Reading a minibinder's interface with a metal-binding protein

Target, a metal-binding protein from Leadbettera azotonutricia (possibly one domain of it): MSMKEQFEEALRGKAWEWGVVSTGDLIFSPELHKACEQNVCGNYNKNWGCPPGNGTLEELKAKILAFPKAMVFTTKYDLEDSFDFEGMEVAGEAHRKLTVEMMERFGKTNPVYGAGCCTVCKECSYPEPCRFPGKAVSAVEAAGISVGDLSRTAGVKYNNGESTVTYFSMLLFNE

Starting binder, 63 residues: NYYRELYEKAQKVFEEYKATEDIAEGKEILRRLEPLLIELLGTDDKEIKSKSERMLEMARARQ

Modelled complex:
């Protein structure tokens, strides 16, 4: 089976949508990368999946562009209403669990980028050396990639209806 | 009834924000949302009040 077919088999019944992109079509925003320095999410300089520990924008971009393709995948969750923040947090945890499952299966050869910080460990070892070198899951947005741009490039929906939330991850591959 | 209807209105405005791709338009939608959220803080419904407070924080941070 091709890598695409292996990813699709692993995602079937777990992810909402997926699509393959050329990494050359990805948009890398310096402004979005810089926004991480404002520590709005709380993980800047605290996690190997976030800046500065995961690298400069140029380093992250170069790592992504070393692969010709990415498999983008989403999860979709129904919320109690549009302001169901607890539901969004639970959904995000479920999405990151799927992302870690994909990293565990494919991450030796297929770098994985996720929603928010790396959650491979219950408590990240940063700034001490990562317990799983090469397997830390970097945030998609840390590379300056917005999920809105990613959805358009991959042909997957960013908004899946009222009172829903959609999370994004991607895996890099050669063919 | 008043606050429930206002809460539903505020959610509709937030859904407009989520559907908007233009950054400047999105910020204007959040400016329309903010007064509704401030009014909602007057409710006796603890769930509505708490969710409206958290949404107000988000709206202010993204303007």
């Amino acid at each position: 089976m091709s890598m695409k077919e292996q990813f699709e088999e692993a995602l079937r019944g777990k992810a909402w949508e997926w699509g393959v992109v050329s990494t050359g079509d990805l948009i890398f925003s310096p402004e979005l990368h810089k926004a991480c320095e404002q520590n709005v999410c709380g993980n800047y300089n605290k996690n190997w999946g976030c800046p500065p520990g995961n690298g400069t924008l140029e380093e992250l971009k170069a790592k992504i562009l070393a692969f010709p393709k990415a498999m983008v995948f989403t999860t979709k969750y129904d919320l109690e209403d549009s302001f169901d923040f607890e539901g969004m947090e639970v959904a995000g945890e479920a999405h990151r669990k799927l992302t870690v499952e994909m990293m565990e299966r494919f991450g030796k050869t297929n770098p994985v980028y996720g929603a928010g910080c790396c959650t491979v460990c219950k408590e990240c070892s940063y700034p001490e050396p990562c317990r799983f070198p090469g397997k830390a899951v970097s945030a998609v947005e840390a590379a300056g990639i917005s999920v809105g741009d990613l959805s358009r490039t991959a042909g997957v929906k960013y908004n899946n209806g009222e009172s829903t939330v959609t999370y994004f991850s991607m895996l890099l591959f050669n063919e | 009834n008043y606050y429930r209807e206002l809460y539903e209105k505020a959610q509709k405005v937030f859904e407009e924000y989520k559907a908007t791709e233009d950054i400047a338009e999105g910020k204007e939608i959040l400016r329309r949302l903010e007064p509704l959220l401030i009014e909602l803080l007057g409710t006796d419904d603890k769930e509505i009040k708490s969710k409206s407070e958290r949404m107000l924080e988000m709206a202010r941070a993204r303007q």

The site centers on a target loop running from Leu79 to Asp84, followed by a helix bearing Phe85, Glu86 and Glu89. Nearby lie Arg152 and a second stretch from Tyr158 to Thr164. The binder meets this largely acidic surface with three helices and a loop. All structures and effects on binding here come from prediction, and none is measured. Each mutant is made from, and compared with, the working design, the best found up to that point.

What happens with glutamine in place of the binder's Glu15 and asparagine in place of Lys51? Glu15, in the first helix, hydrogen bonds to the target's Ser82 and Ser163 backbone and touches Glu162. Lys51, in the third, forms a salt bridge with Asp81 and rests against Phe83.

Result: The mutant ranks far lower, with no reliable placement on the target. Both substitutions remove a charge, and asparagine is probably too short to reach Asp81, but either could be responsible.

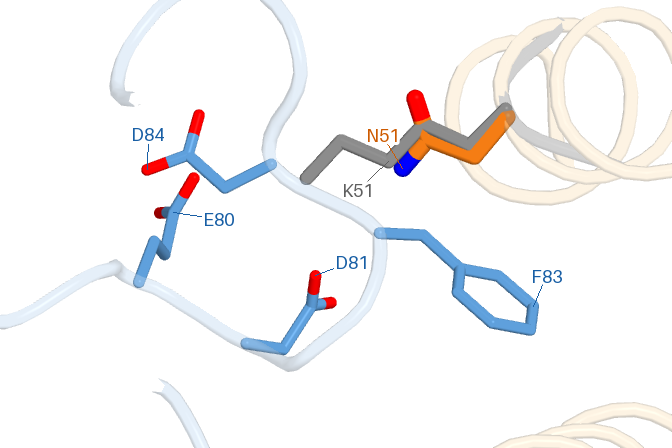
Asparagine in place of Lys51, overlaid on the earlier pose near Glu80, Asp81, Phe83 and Asp84, with the old side chain gray, the new one orange and target residues blue. In every panel, a dashed line is a polar contact in that particular model; only those that persist from model to model count as bonds in the text.

How does the binder fare with lysine in place of Glu15 and arginine in place of Lys18? Glu15 bonds to the target's Ser82 and Ser163, while Lys18, a turn further along, hydrogen bonds to the backbone of Thr164.

Result: Predicted binding diminishes sharply, and no dependable complex emerges. Lysine cannot accept hydrogen bonds as glutamate does, which may matter, though the bulkier arginine could also contribute.

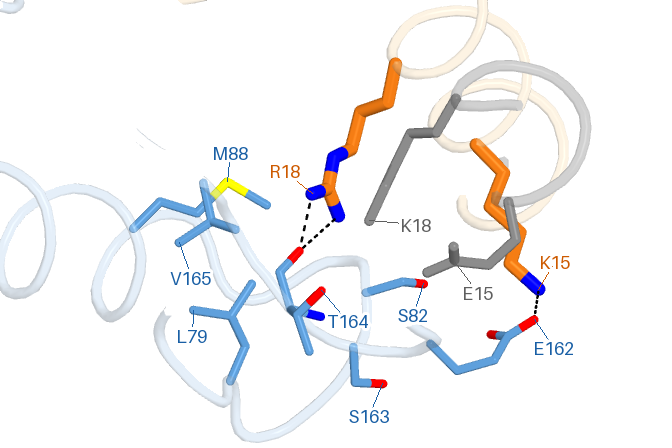
Lysine in place of Glu15 and arginine in place of Lys18, near the target's Ser82, Glu162, Ser163 and Thr164.

What follows from phenylalanine in place of Tyr7 and lysine in place of Gln11, both in the first helix? Tyr7 hydrogen bonds to the target's Asp81 and leans on Phe83. Gln11 lies along Asp81, Ser82 and Phe83, bonding to the Ser82 backbone.

Result: This pair scores below the working design. Phe7 still meets Phe83 but lacks the hydroxyl for Asp81. Lys11 gains a salt bridge to Asp81 while losing Ser82, and the binder's Ala10 loses touch with Phe83. The new charge pair apparently does not repay the lost hydrogen bonds.

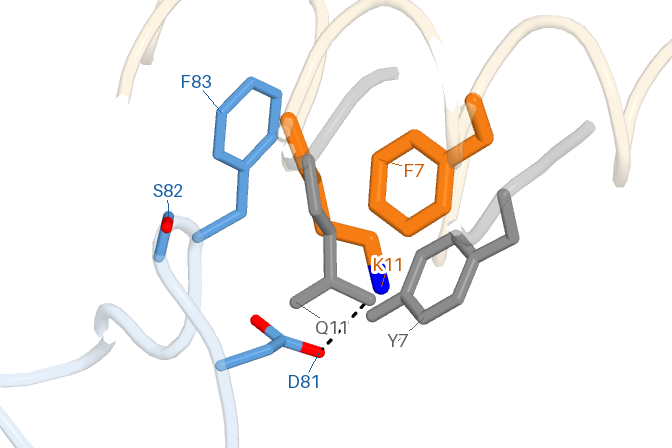
Phenylalanine in place of Tyr7 and lysine in place of Gln11, beside the target's Asp81, Ser82 and Phe83.

What about phenylalanine in place of Glu15 alone? The glutamate links two target loops through Ser82 and Ser163.

Result: The substitution is predicted to diminish binding. The ring lies against the target's Asn159, Gly161 and Glu162, while the binder's Gln11 gains a hydrogen bond to Asp81 and Phe14 reaches Ser82. Even so, the glutamate's hydrogen bonds seem worth more than these additions.

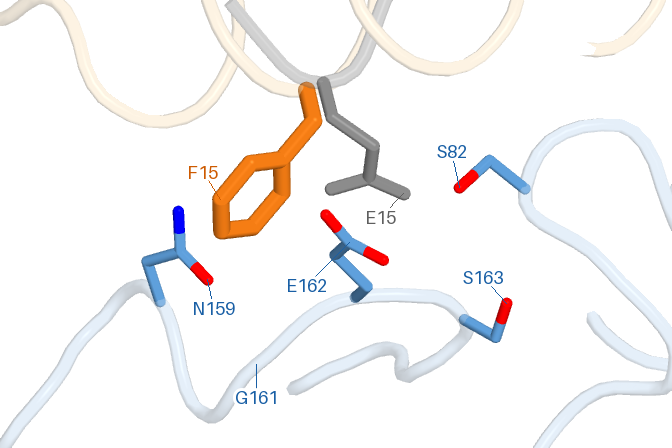
Phenylalanine in place of Glu15, among the target's Ser82, Asn159, Gly161, Glu162 and Ser163.

What is the effect of serine in place of Ala10 and glutamate in place of Arg54? Ala10, in the first helix, touches the target's Phe83. Arg54, in the third, lies against Phe85 and forms a salt bridge with Glu89.

Result: The mutant scores far below the working design and has no trustworthy pose. Turning an attraction to Glu89 into a repulsion is a plausible cause, although the serine's share is unknown.

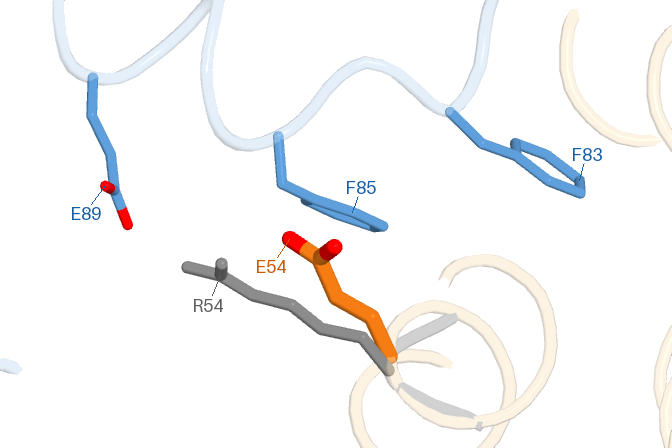
Glutamate in place of Arg54, overlaid on the earlier pose near the target's Phe83, Phe85 and Glu89.

How does aspartate in place of Ala10 compare? The alanine's only partner is the target's Phe83.

Result: The ranking is essentially unchanged, and alanine stays. Asp10 also touches Phe83, suggesting that a short side chain fits here even when charged.

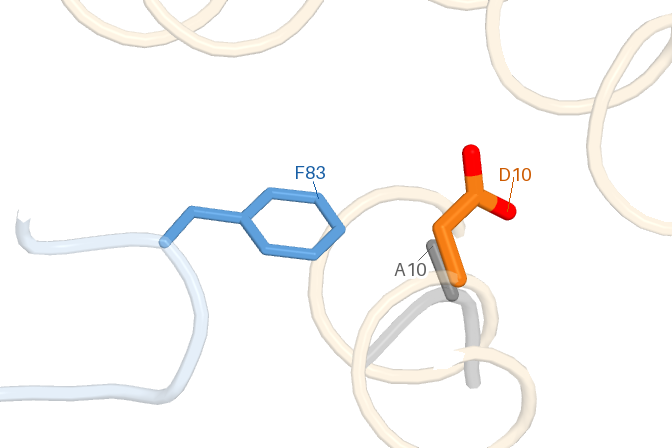
Aspartate in place of Ala10, next to the target's Phe83.

What comes of aspartate in place of Glu47? This third-helix residue sits close to the target's Glu80, a like charge.

Result: The mutant scores about level with the working design, which keeps its glutamate. The shorter Asp47 has no persistent target contact, so the repulsion it avoids is probably minor.

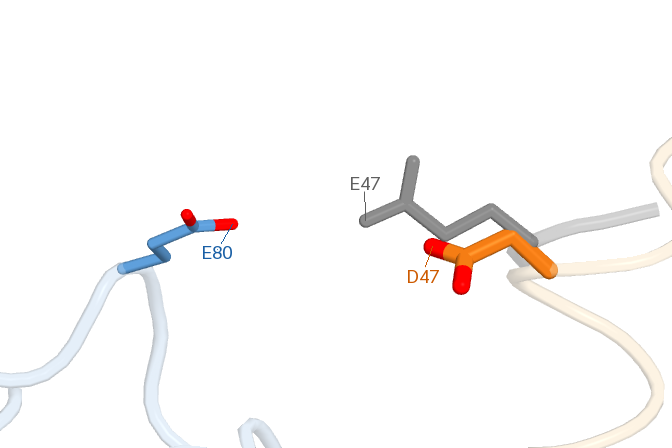
Aspartate in place of Glu47, with the target's Glu80.

What does phenylalanine in place of Leu37 do? The leucine reaches from the second helix to the target's Phe83.

Result: It ranks lower. Phe37 still contacts Phe83, and the binder's Glu47 is no longer near Glu80. These contacts do not explain the drop, though a rigid ring may fit less comfortably than leucine.

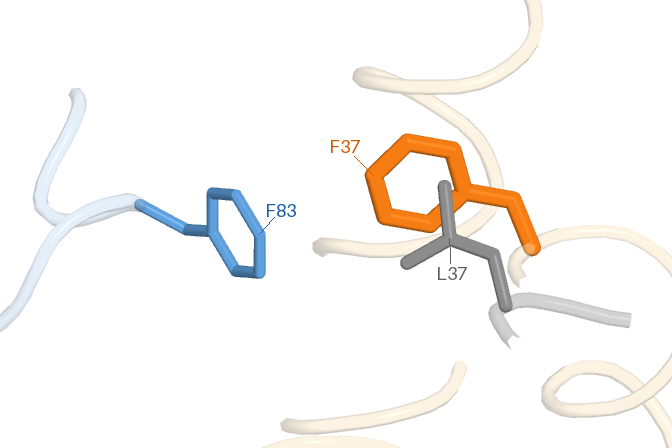
Phenylalanine in place of Leu37, beside the target's Phe83.

How does the design respond to tyrosine in place of Ala10? The alanine's methyl group rests against the target's Phe83.

Result: Tyrosine is predicted to diminish binding greatly, leaving the binder without a well-defined position. Since aspartate is tolerated, size is the likely problem: the ring may occupy space that Phe83 needs.

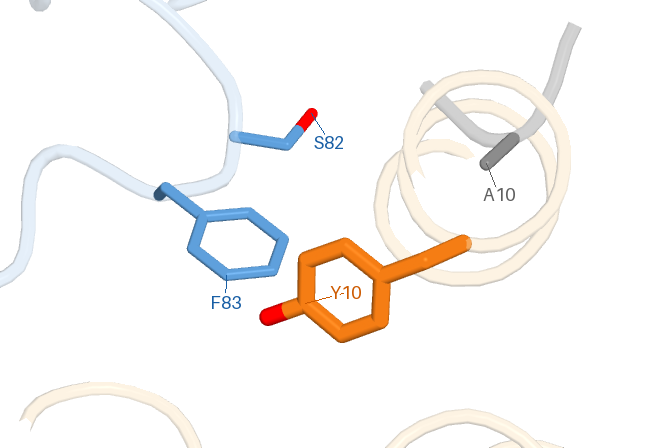
Tyrosine in place of Ala10, near the target's Ser82 and Phe83.

What happens with leucine in place of Gln11 and glutamine in place of Arg54? Gln11 hydrogen bonds to the target's Ser82 backbone, and Arg54 contacts Phe85 and Glu89.

Result: The pair ranks much lower, and no credible arrangement is found. Leucine cannot make the hydrogen bond and glutamine cannot make the salt bridge, so either loss, or both, may be the cause.

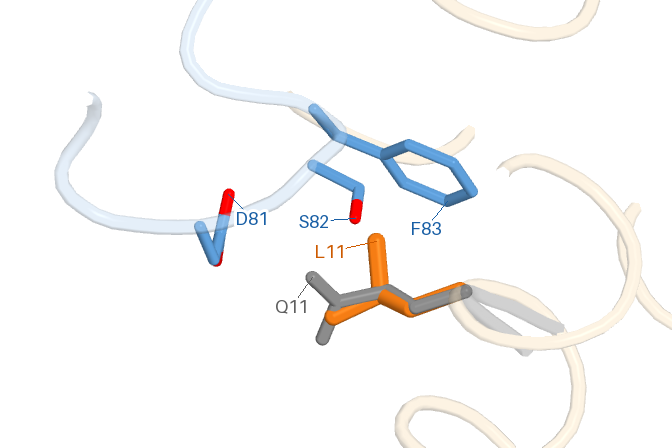
Leucine in place of Gln11, overlaid on the earlier pose beside the target's Asp81, Ser82 and Phe83.

What is the outcome with phenylalanine in place of Met55? From the third helix, the methionine touches both Phe83 and Phe85 of the target.

Result: The score falls far below that of the working design, and the pose becomes uncertain. A flexible methionine can presumably bend to fit the two rings where a third ring would crowd them.

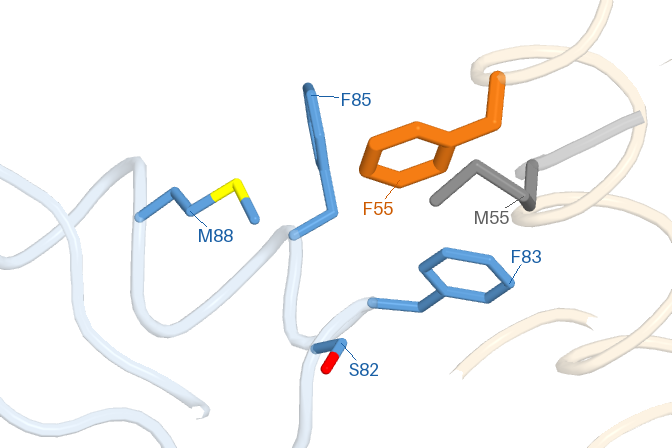
Phenylalanine in place of Met55, near the target's Ser82, Phe83, Phe85 and Met88.

How does isoleucine in place of Glu21 fare? The glutamate, in the loop after the first helix, forms a salt bridge with the target's Arg152.

Result: Isoleucine is predicted to boost binding, and this mutant becomes the working design. Ile21 settles against the target's Gly148 and Tyr158, and the binder's Phe14 now touches Ser82. Covering this patch with a nonpolar side chain may be worth more than a salt bridge that competes with water.

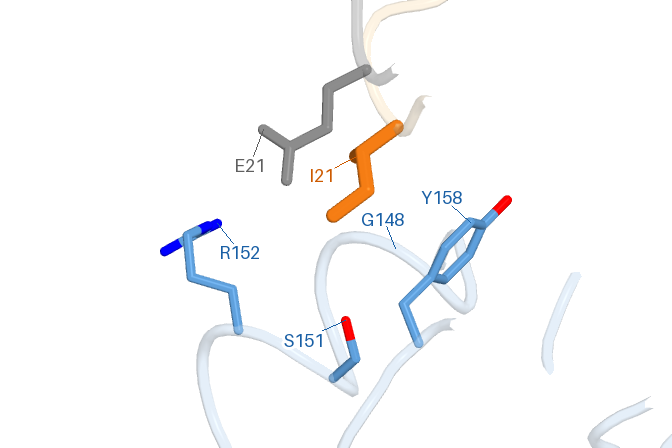
Isoleucine in place of Glu21, among the target's Gly148, Ser151, Arg152 and Tyr158.

What follows from aspartate in place of Gln11 and tyrosine in place of Glu15? Gln11 lines the target's Asp81 to Phe83, and Glu15 bonds to Ser82 and Ser163.

Result: The mutant ranks lower. Asp11 hydrogen bonds to Ser82, while Tyr15 lies on Gly161 and Glu162 without the glutamate's bonds. The binder's Tyr7 and Met55 gain contact with Asp81 and Ser82 respectively, but Phe14 leaves Phe83 and Lys51 loses its bridge to Asp81. The result resembles that of phenylalanine at 15, though the two substitutions cannot be separated.

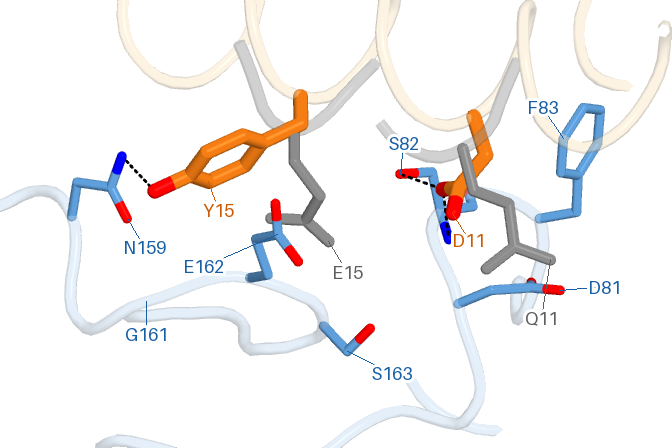
Aspartate in place of Gln11 and tyrosine in place of Glu15, near the target's Asp81, Ser82, Phe83, Gly161 and Glu162.

What about phenylalanine in place of Met58 and valine in place of Ala59? Neither residue, late in the third helix, has a lasting contact with the target.

Result: Together they score above the working design, and both are carried forward. Phe58 meets the target's Phe85, while Val59 stays clear of the target. The aromatic contact is the likelier explanation, but valine could help through the binder's own packing.

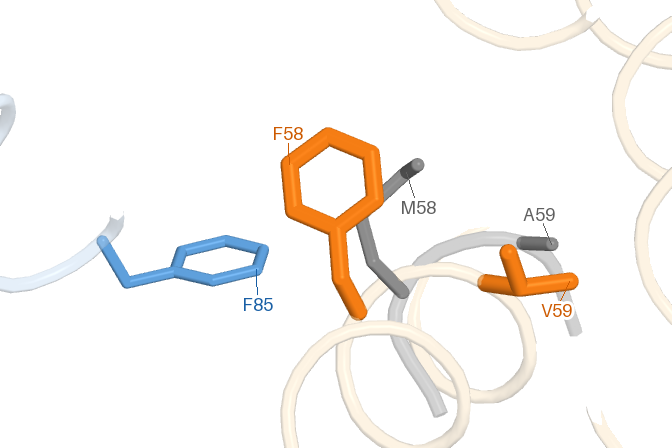
Phenylalanine in place of Met58 and valine in place of Ala59, with the target's Phe85.

What is the effect of asparagine in place of Thr20? This binder loop residue only grazes the target's Tyr158.

Result: The substitution is predicted to diminish binding, although the Asn20 backbone hydrogen bonds to Tyr158. The contacts offer no clear reason; threonine may simply hold the loop in a better shape.

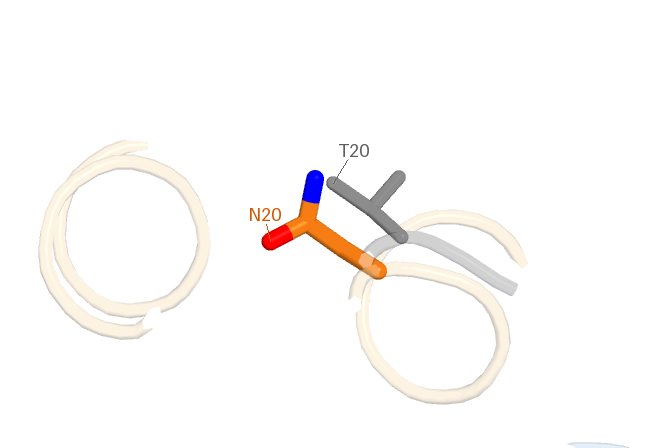
Asparagine in place of Thr20, with no target residue close enough to be drawn.

How does tyrosine in place of Lys18 compare? In the working design, the lysine's backbone hydrogen bonds to the target's Asn159 and its side chain to the Thr164 backbone.

Result: It ranks far lower. Tyr18 bonds to Tyr158 through its backbone, touches Val165 and bonds to the Thr166 backbone, and the binder's Ile23 reaches Leu32. However, Gln11 loses its bond to Ser82 and Glu15 its contact with Glu162. The ring may shift the first helix, weakening central contacts for peripheral ones.

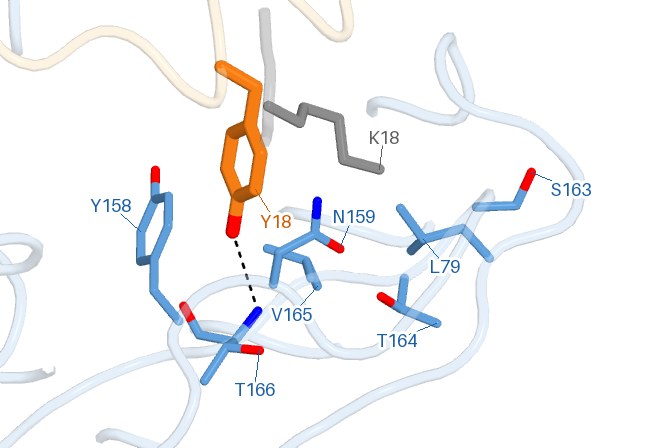
Tyrosine in place of Lys18, near the target's Tyr158, Asn159, Thr164, Val165 and Thr166.

What comes of histidine in place of Ala10 and leucine in place of Arg54? Ala10 touches the target's Phe83, and Arg54 at this stage contacts only Phe85.

Result: Predicted binding drops steeply, with no convincing docked structure. Histidine may crowd Phe83, as tyrosine seems to, and leucine removes a positive charge near an acidic surface. Neither is tested alone.

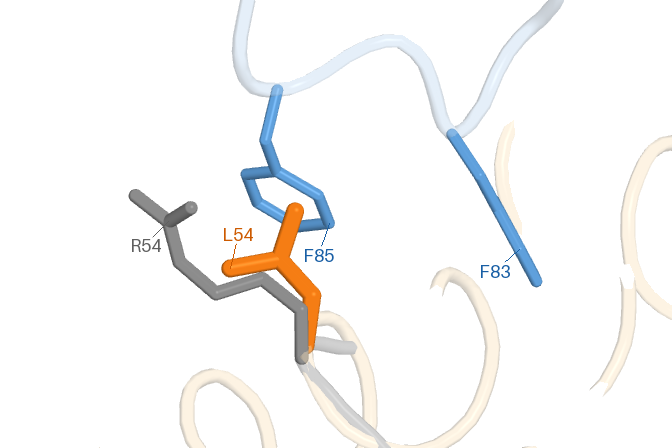
Leucine in place of Arg54, overlaid on the earlier pose near the target's Phe83 and Phe85.

What happens with lysine in place of Ser50 and asparagine in place of Ser52? Both serines lie in the third helix, without consistent target contacts.

Result: The mutant ranks higher and becomes the working design. Lys50 forms a salt bridge with the target's Glu86, Asn52 brushes Phe83, and the binder's Tyr7 and Lys51 now rest against Asp81. The added charge pair plausibly helps, though the gain belongs to the two substitutions together.

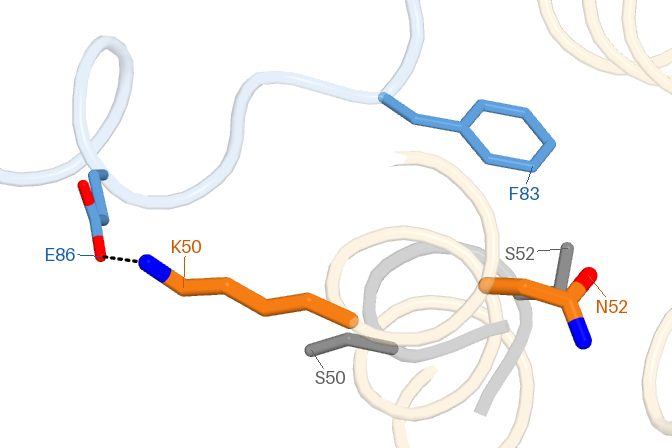
Lysine in place of Ser50 and asparagine in place of Ser52, with the target's Phe83 and Glu86.

That mutant is the best overall. It carries Ile21, Lys50, Asn52, Phe58 and Val59, ranks far above the starting binder and has a confidently predicted interface. In it, Lys51 also pairs with the target's Glu80, Arg54 bridges to Glu89, Ile23 touches Leu32 and Arg62 touches Val40.

Final sequence: NYYRELYEKAQKVFEEYKATIDIAEGKEILRRLEPLLIELLGTDDKEIKKKNERMLEFVRARQ

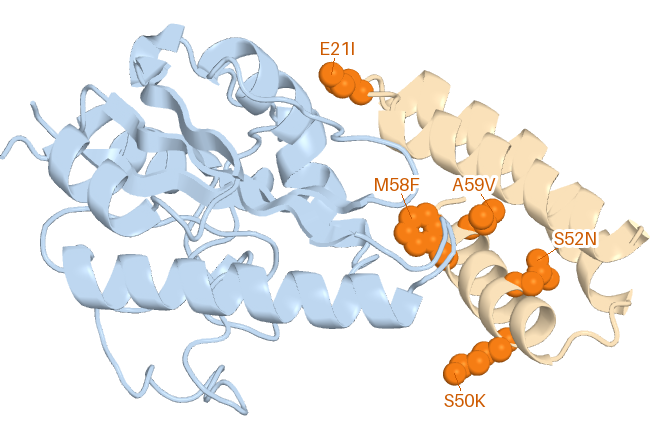
The whole final complex, with the target pale blue, the binder pale orange and side chains that differ from the start as orange spheres.

The predictions favor a binder that surrounds the target's Phe83 closely, using Tyr7, Phe14, Leu37, Met55 and a small residue at 10. Rings at 10, 37 or 55 are best avoided. Nonpolar additions appear better placed at the margins, with isoleucine at 21 against Gly148 and Tyr158 and, on the evidence of a paired substitution, phenylalanine at 58 against Phe85.

Around that core, the predictions favor hydrogen bonds from Tyr7 to Asp81, Gln11 to Ser82, Glu15 to Ser82 and Ser163, and Lys18 to Thr164. Aromatic replacements at 15 and 18 rank lower despite making new contacts. Along the third helix, long positive side chains at 50, 51 and 54 suit the target's Glu86, Glu80, Asp81 and Glu89. They are changed only in pairs of substitutions, so their individual worth is uncertain, but every mutant that removes the charge at 51 or 54 scores far below its working design.